The target was the protein component of ribonuclease P from Actinomycetota, part of the enzyme that trims the 5′ ends of precursor tRNAs. The site was a patch of helix and neighbouring loop, and the binder was a nanobody. All structures and effects here were predicted by a model, not measured, and real binding may differ.

Target sequence: MLGSESRLRRAGEFRDTMRQGVRAGRSCLVMHARKTELPPSRAGFIVSKAVGKAVVRNRVKRQLRHLAAAALPATPFPVDLVVRALPEASSGDLRTEFETALTACLNRLAA

Starting nanobody, numbered sequentially rather than by an antibody scheme: QVQLQESGGGLVQAGGSLRLSCAASGNPISNYNIGWYRQAPGKEREFVAAIFINGVLDYADSVKGRFTISRDNAKNTVYLQMNSLKPEDTAVYYCASVGLGYWGQGTQVTVSS

The predicted pose of the binder on its target:
Amino acid sequence: MLGSESRLRRAGEFRDTMRQGVRAGRSCLVMHARKTELPPSRAGFIVSKAVGKAVVRNRVKRQLRHLAAAALPATPFPVDLVVRALPEASSGDLRTEFETALTACLNRLAA
Amino acid sequence: QVQLQESGGGLVQAGGSLRLSCAASGNPISNYNIGWYRQAPGKEREFVAAIFINGVLDYADSVKGRFTISRDNAKNTVYLQMNSLKPEDTAVYYCASVGLGYWGQGTQVTVSS
Repeated sequence: MLGSESRLRRAGEFRDTMRQGVRAGRSCLVMHARKTELPPSRAGFIVSKAVGKAVVRNRVKRQLRHLAAAALPATPFPVDLVVRALPEASSGDLRTEFETALTACLNRLAA
Repeated sequence: QVQLQESGGGLVQAGGSLRLSCAASGNPISNYNIGWYRQAPGKEREFVAAIFINGVLDYADSVKGRFTISRDNAKNTVYLQMNSLKPEDTAVYYCASVGLGYWGQGTQVTVSS
């Protein structure tokens, strides 16, 4: 599970990541990623009502949290991620799209 | 989607060298950012080095100047050349897809003083 130290919670952190970070769009999600100075790497999620009813939104959110929990320990430098689910997230391949989006983001962040 | 298998670990004297290999199957290794991580007994797994799809290299400060990561796309393999080894480099070394959680099984490196 994604622990509290690895969660983005504040609106400013979401905005900074989306404004300053690199972006990768996919059919069922959009990922933003930004390098940070200190561990741990963290993730935040945006799952709006456009994705579906509460049961669907909670399922999508849980799936994204599981993917982030596996991913964040394997980052080579500290990052903040913001993952926004699109309406297609209810039926899409979240794993593949999360993985390819993160691969692209990390590739661009490397210096 | 990708399977990774490490090899090349072993016992070596301080000051010596080893080359680790990370062979990929199931997908071309060039599709992934590939990294080496290590875990010593009682410690958390730590980042060692990475080679990104775009060719950028990244190293932990503790290994800069001693370790070199490289990729051979024809052999579908990423290498970690470890020179000037120290006892504190003793660990199980894992290769992984950076940020994705596809891990190899690990190979033991032991550096005797």

At the target's loop, binder Y37 and G99 hydrogen-bonded to the backbone of A74, Y37 and W103 packed against that alanine, and F47, F52 and V98 gathered around P76. Along the target's helix, binder L100 and Y102 met E99, N33 bonded to T103, I53 and N54 bonded to N107, F52 covered L106 and A110, and V56 also rested on A110. Each trial made replacements in the best design so far, called the parent.

The first trial combined N31L and N33S in CDR1. N31 had only grazed target T103, while N33 had hydrogen-bonded to that residue's backbone. The pair was expected to hurt. L31 found no steady partner, and S33 bonded to target N107 instead. Binder F52 and W103 gained some packing, but I53 and N54 lost their bonds to N107. The shorter serine may have disturbed this polar network, though its effect could not be separated from the leucine's.

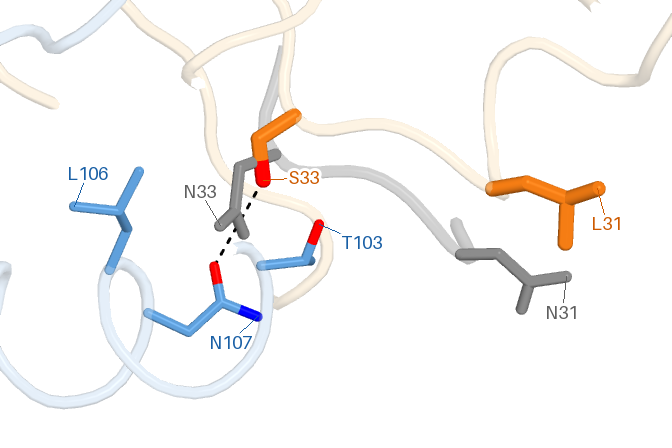
N33S and N31L beside target T103, L106 and N107, with old side chains in gray, new ones in orange and target residues in blue. In every panel, a dashed line is a polar contact in that particular model; the text follows the consensus of the predictions, so the two can differ.

Next came I53V in CDR2 with Y102F in CDR3. The backbone of I53 had bonded to target N107, and Y102 had both packed against and hydrogen-bonded to target E99. These replacements were expected to hurt badly, and the nanobody could no longer be placed with confidence. Phenylalanine lacks the hydroxyl that tyrosine can offer a carboxylate, a plausible cause, although the valine may have contributed.

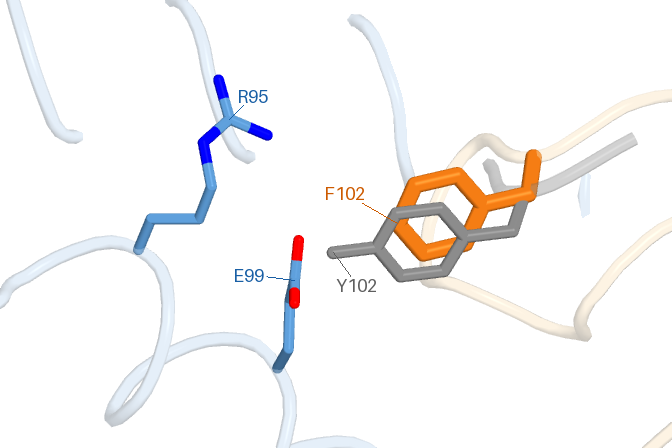
Y102F with target R95 and E99.

The third trial made the single CDR3 replacement L100D, where leucine had lain against target E99. The prediction was that it would hurt greatly. No reliable arrangement of the complex emerged, so there were no new contacts to inspect. Aspartate probably paid for bringing a charge into the interface, especially beside a glutamate.

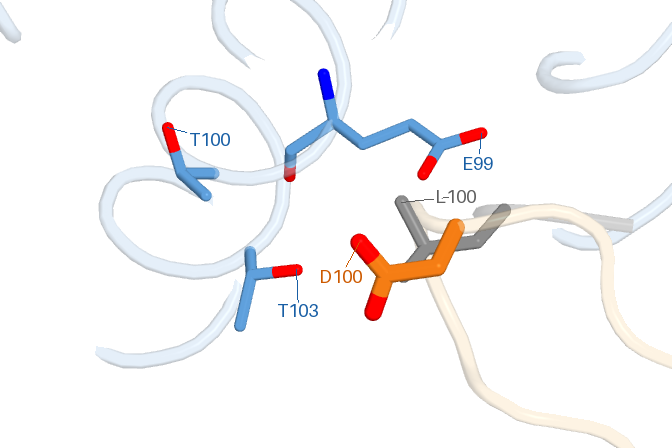
L100D laid onto the parent's pose, near target E99, T100 and T103.

In the fourth trial, N31L was paired with G101P in CDR3. N31 had brushed target T103, and G101 had made only glancing contact with target A70 and A74. Together they were expected to help, and both entered the parent. L31 remained marginal, whereas P101 packed against A70 and binder N33 gained packing on target N107. Proline adds a nonpolar ring and restricts the backbone, which made it the likelier contributor, though it was not tested alone.

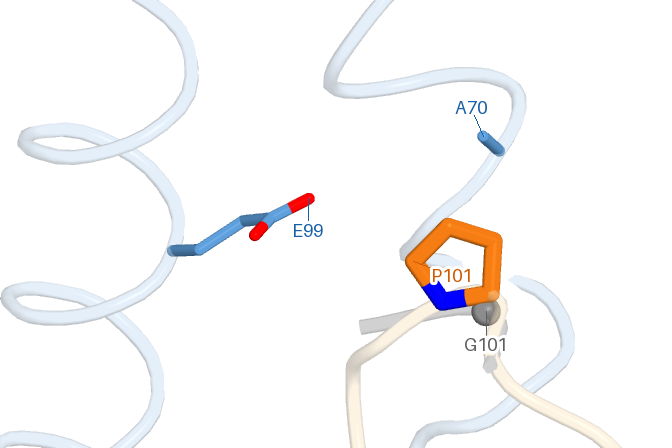
G101P with target A70 and E99.

L31S and the CDR2 replacement D58Y followed. Both old residues had been at the fringe, L31 just reaching target T103 and D58 just reaching target F77. This combination was expected to help and was carried forward. S31 had no lasting contact, but Y58 packed against target F77 and A110 and hydrogen-bonded to K35. Binder F52 gained packing on target N107, while N33 and I53 lost contacts along the helix. An aromatic ring probably suited this nonpolar patch better than a carboxylate, and serine may also have suited the exposed position 31.

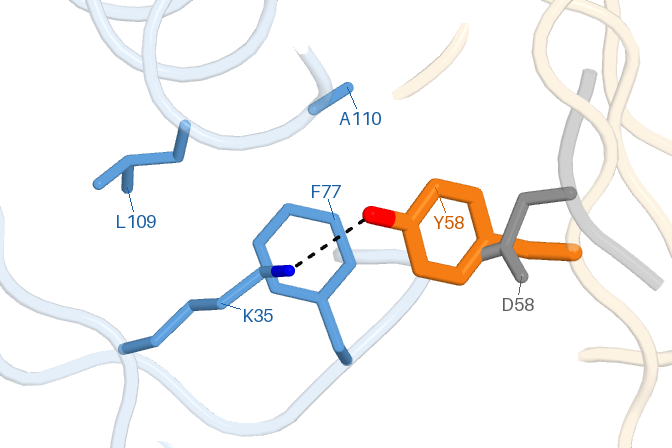
D58Y among target K35, F77, L109 and A110.

The sixth trial exchanged two tyrosines through Y58Q and Y102L. Y58 had engaged target K35, F77 and A110, and Y102 had held target E99. The exchange was expected to hurt. Q58 kept only the packing against F77, and L102 had no consistent contact. Each tyrosine had offered a broad ring with a polar tip, a combination that neither substitute apparently could match.

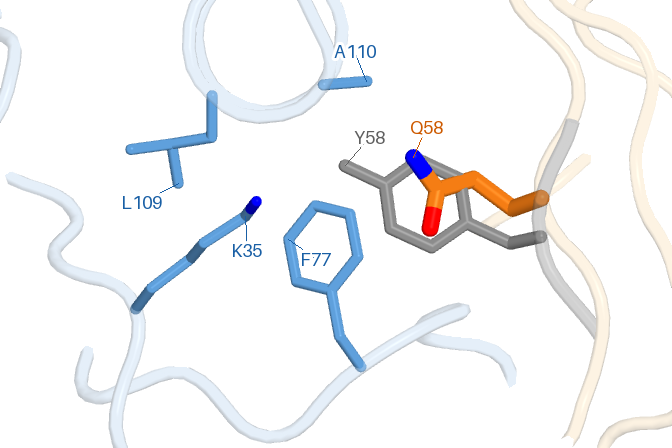
Y58Q with target K35, F77, L109 and A110.

Y58G was then tried with G99N in CDR3. Y58 had lain across target F77 and A110 while bonding to K35, and G99 had formed a backbone-to-backbone hydrogen bond with target A74. The two were expected to hurt severely. G58 lost hold of the target. N99 packed against target L102 and T103 and bonded to T103, but binder P101 came away from A70 and Y102 from E99. Losing the ring and crowding CDR3 could both have mattered.

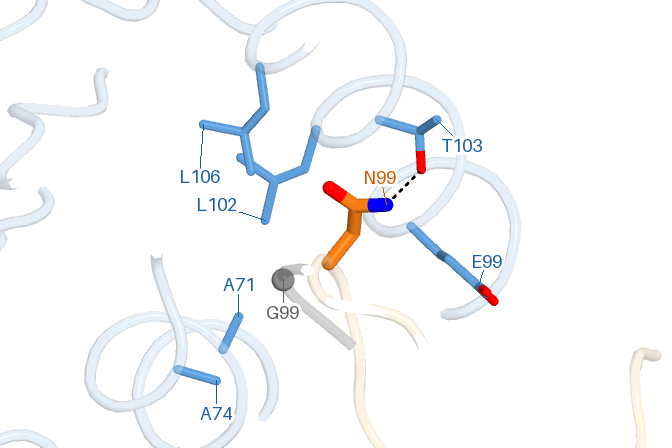
G99N among target A71, A74, E99, L102, T103 and L106.

The eighth trial tested N33T alone. In this parent, N33 hydrogen-bonded to target N107. Threonine was expected to hurt a great deal. It still bonded to N107, but the backbone bond between binder G99 and target A74 disappeared. The local contacts did not explain so large an effect; perhaps a side chain branched close to the backbone nudged CDR3 out of position.

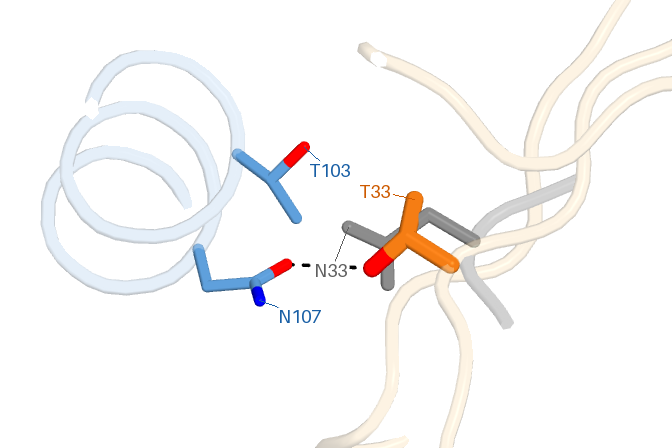
N33T beside target T103 and N107.

G99F and P101W brought aromatic rings into CDR3, where G99 had bonded to target A74 and P101 had rested on target A70. They were expected to hurt considerably. F99 packed against target T103 without the A74 bond, and W101 scarcely reached target E99. Although binder Y58 gained packing on target P76, contacts made by V98, L100 and Y102 were lost. The added bulk seemed to keep CDR3 from seating as before.

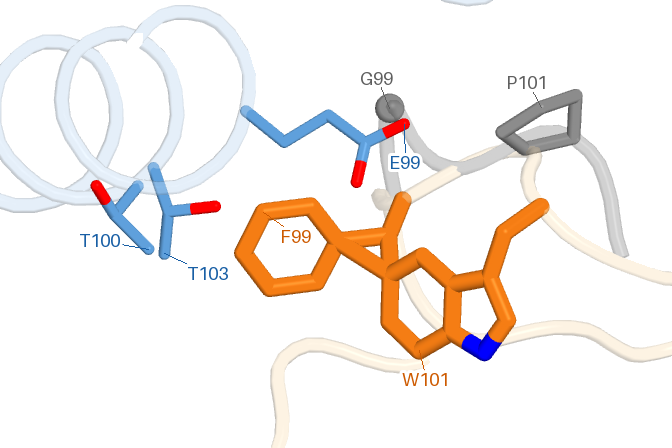
G99F and P101W near target E99, T100 and T103, with the parent laid onto the new pose.

The tenth trial made A50I and Y58V in CDR2. A50 had lightly touched target P76, and Y58 had contacted target K35, F77 and A110. This pair was expected to hurt substantially. I50 packed against P76, and binder N33 and N54 gained bonds to the helix, but V58 made no steady contact and P101 left target A70. Valine was probably too short to stand in for tyrosine, though the larger residue at 50 may also have shifted the fit.

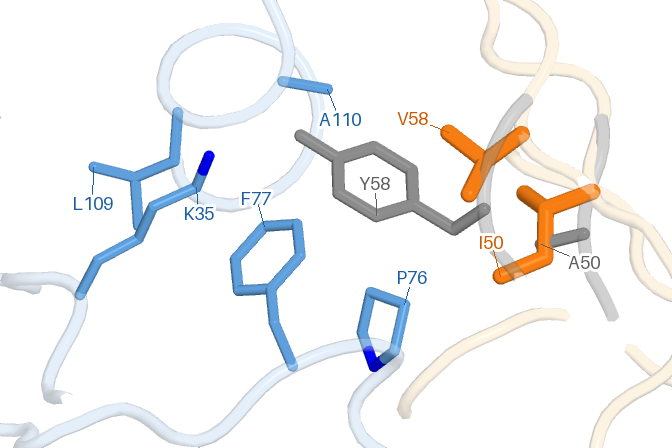
Y58V and A50I with target K35, P76, F77, L109 and A110.

L100N returned to the leucine that lay against target E99. It was expected to make little difference, so the parent kept leucine. N100 preserved the packing and hydrogen-bonded to the E99 backbone and to target T103, while binder N33, I53 and N54 also gained bonds. Polar groups must give up water to bond across an interface, which may be why the additions brought no net gain.

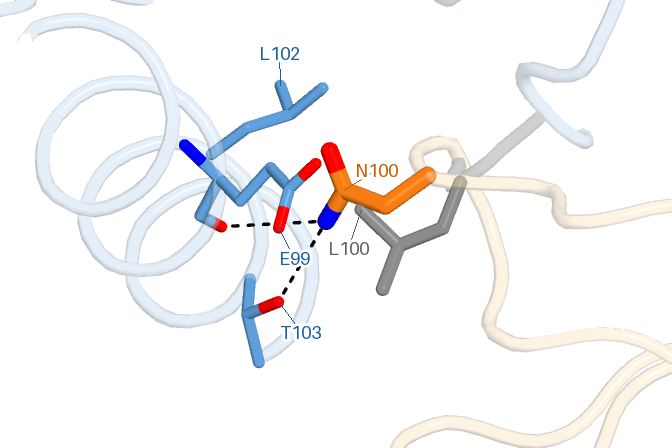
L100N beside target E99, L102 and T103.

The twelfth trial, L100K, put a positive charge in place of the same leucine next to target E99. Lysine was expected to hurt sharply. It packed against E99 but formed no salt bridge, and the rest of CDR3 loosened: G99 lost its bond to target A74, P101 its packing on A70, and Y102 its bond to E99. Taken with aspartate and asparagine, this suggested that the position preferred a neutral side chain of moderate size.

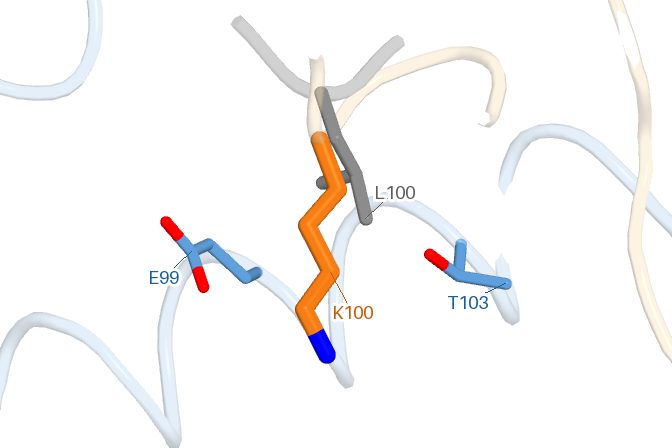
L100K beside target E99 and T103.

N54S came next, in CDR2. In the current parent, N54 only skimmed target A110 and A111. Serine was expected to help, and this variant became the parent. S54 hydrogen-bonded to target N107 through both backbone and side chain, and binder N33 and I53 regained their contacts with the helix. In exchange, F52 lost its contact with target P76, and Y58 those with K35 and A110. The smaller side chain probably let CDR2 settle closer around N107.

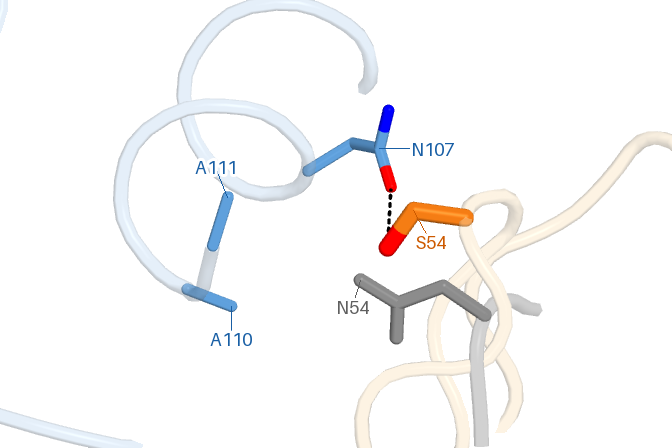
N54S with target N107, A110 and A111.

The fourteenth trial joined G99Y to Y102R. G99 had bonded to the backbone of target A74, while Y102 now bonded to target R95 as well as E99. These replacements were expected to hurt heavily, and the model gave no dependable placement. Tyrosine may have crowded position 99, and arginine, although complementary to E99, may have been repelled by R95.

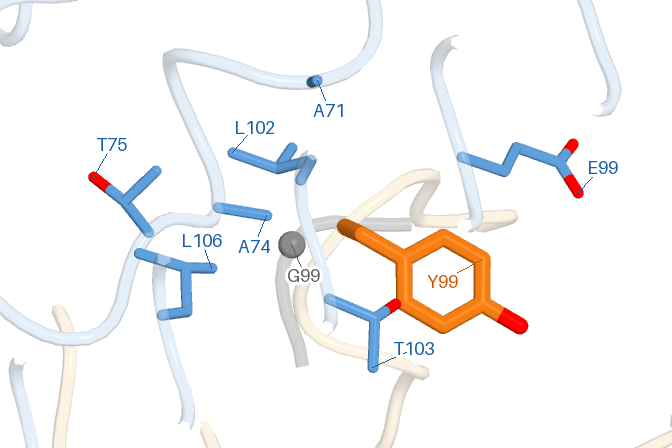
G99Y among target A71, A74, T75, E99, L102, T103 and L106.

V98K replaced the CDR3 valine that sat against target P76. This trial was expected to hurt by a wide margin. The nanobody adopted a different pose, with K98 against target P73. A long, charged side chain probably could not occupy the compact nonpolar contact that valine had filled.

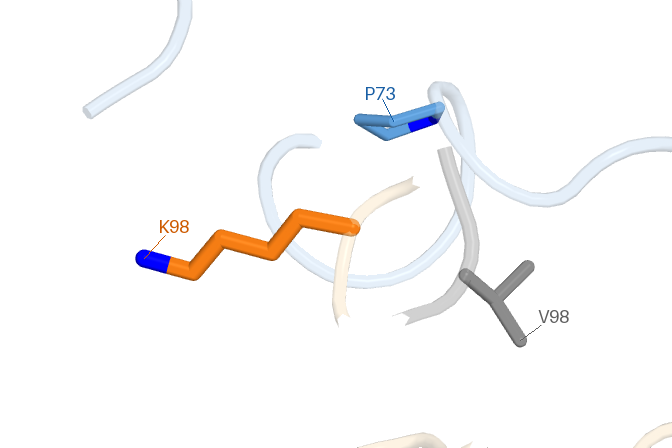
V98K near target P73, with the parent laid onto the new pose.

G99Y was then made by itself, again removing the glycine that bonded to target A74. On its own it was expected to hurt greatly. Y99 packed against target A74, L102, T103 and L106 and bonded to T103, and binder F52 and Y58 gained contacts too. However, the A74 backbone bond was gone, as were contacts from binder N33 and I53 to the helix. The ring seemed to act as a wedge, making its own contacts at the expense of the surrounding fit.

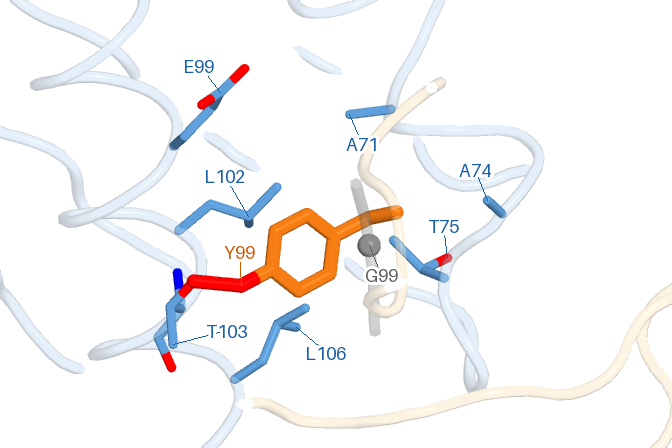
The single replacement G99Y with target A71, A74, T75, E99, L102, T103 and L106.

The seventeenth trial combined P28S in CDR1 with the reversion P101G. P28 had no regular contact with the target, whereas P101 packed against target A70. The pair was expected to hurt. S28 stayed out of contact, and G101 only brushed A70 and A74. This agreed with a useful role for proline at 101, although an effect of P28S on the shape of CDR1 could not be excluded.

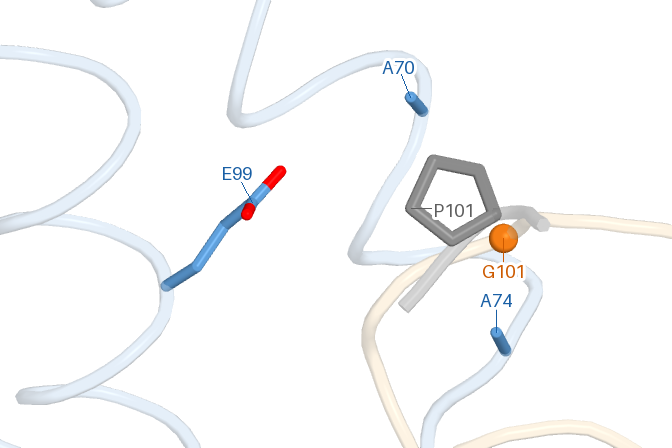
P101G with target A70, A74 and E99.

G99H placed histidine at the glycine whose backbone met target A74. It was expected to hurt severely, leaving no trustworthy model of the complex. As with asparagine, phenylalanine and tyrosine, the likeliest reading was that this position lacked room for the side chain, or needed a backbone shape that glycine adopts most easily.

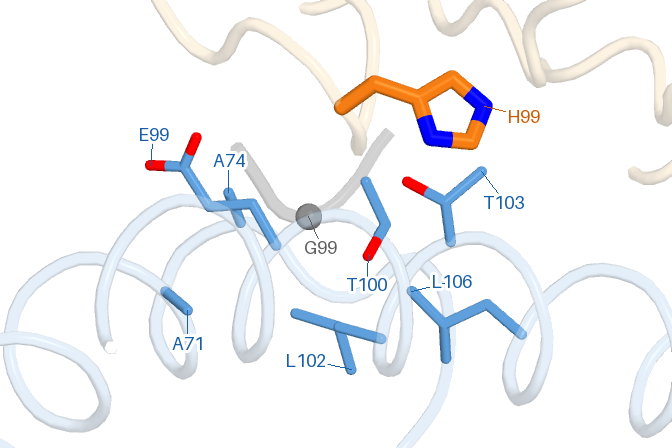
G99H laid onto the parent's pose, among target A71, A74, E99, L102, T103 and L106.

The best design overall was the parent established in the thirteenth trial, carrying N31S, N54S, D58Y and G101P relative to the start. Together these replacements were expected to help greatly, and the interface was predicted with confidence.

Final nanobody: QVQLQESGGGLVQAGGSLRLSCAASGNPISSYNIGWYRQAPGKEREFVAAIFISGVLYYADSVKGRFTISRDNAKNTVYLQMNSLKPEDTAVYYCASVGLPYWGQGTQVTVSS

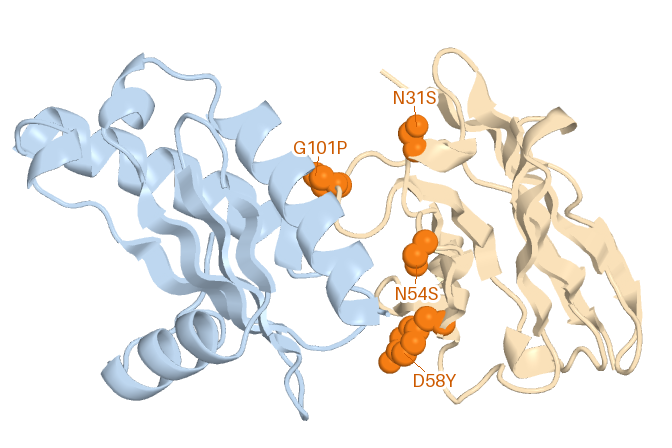
The whole final complex, with the target in pale blue, the binder in pale orange and the side chains of N31S, N54S, D58Y and G101P as orange spheres.

Against this target, the predictions favored a binder that fitted closely to both the loop and the helix beside it. At the loop, they favored glycine at binder position 99 for the backbone bond to target A74, with Y37 and W103 around that alanine and F47 and a compact, nonpolar V98 against target P76. Tyrosine at 58 covered target P76 and F77, and proline at 101 met nearby A70, though the evidence for both came from paired replacements.

Along the helix, the predictions favored asparagine at 33 and serine at 54, which joined the backbone of I53 in a polar network around target T103 and N107, flanked by nonpolar packing from F52 and V56. Near target R95 and E99, they favored tyrosine at 102 and a neutral leucine or asparagine at 100. They disfavored larger residues at 99, charge of either sign at 100, lysine at 98, threonine at 33 and combinations that removed the tyrosine at 58 or 102. New contacts were generally favored only when CDR3 stayed seated against target A70, A74 and E99.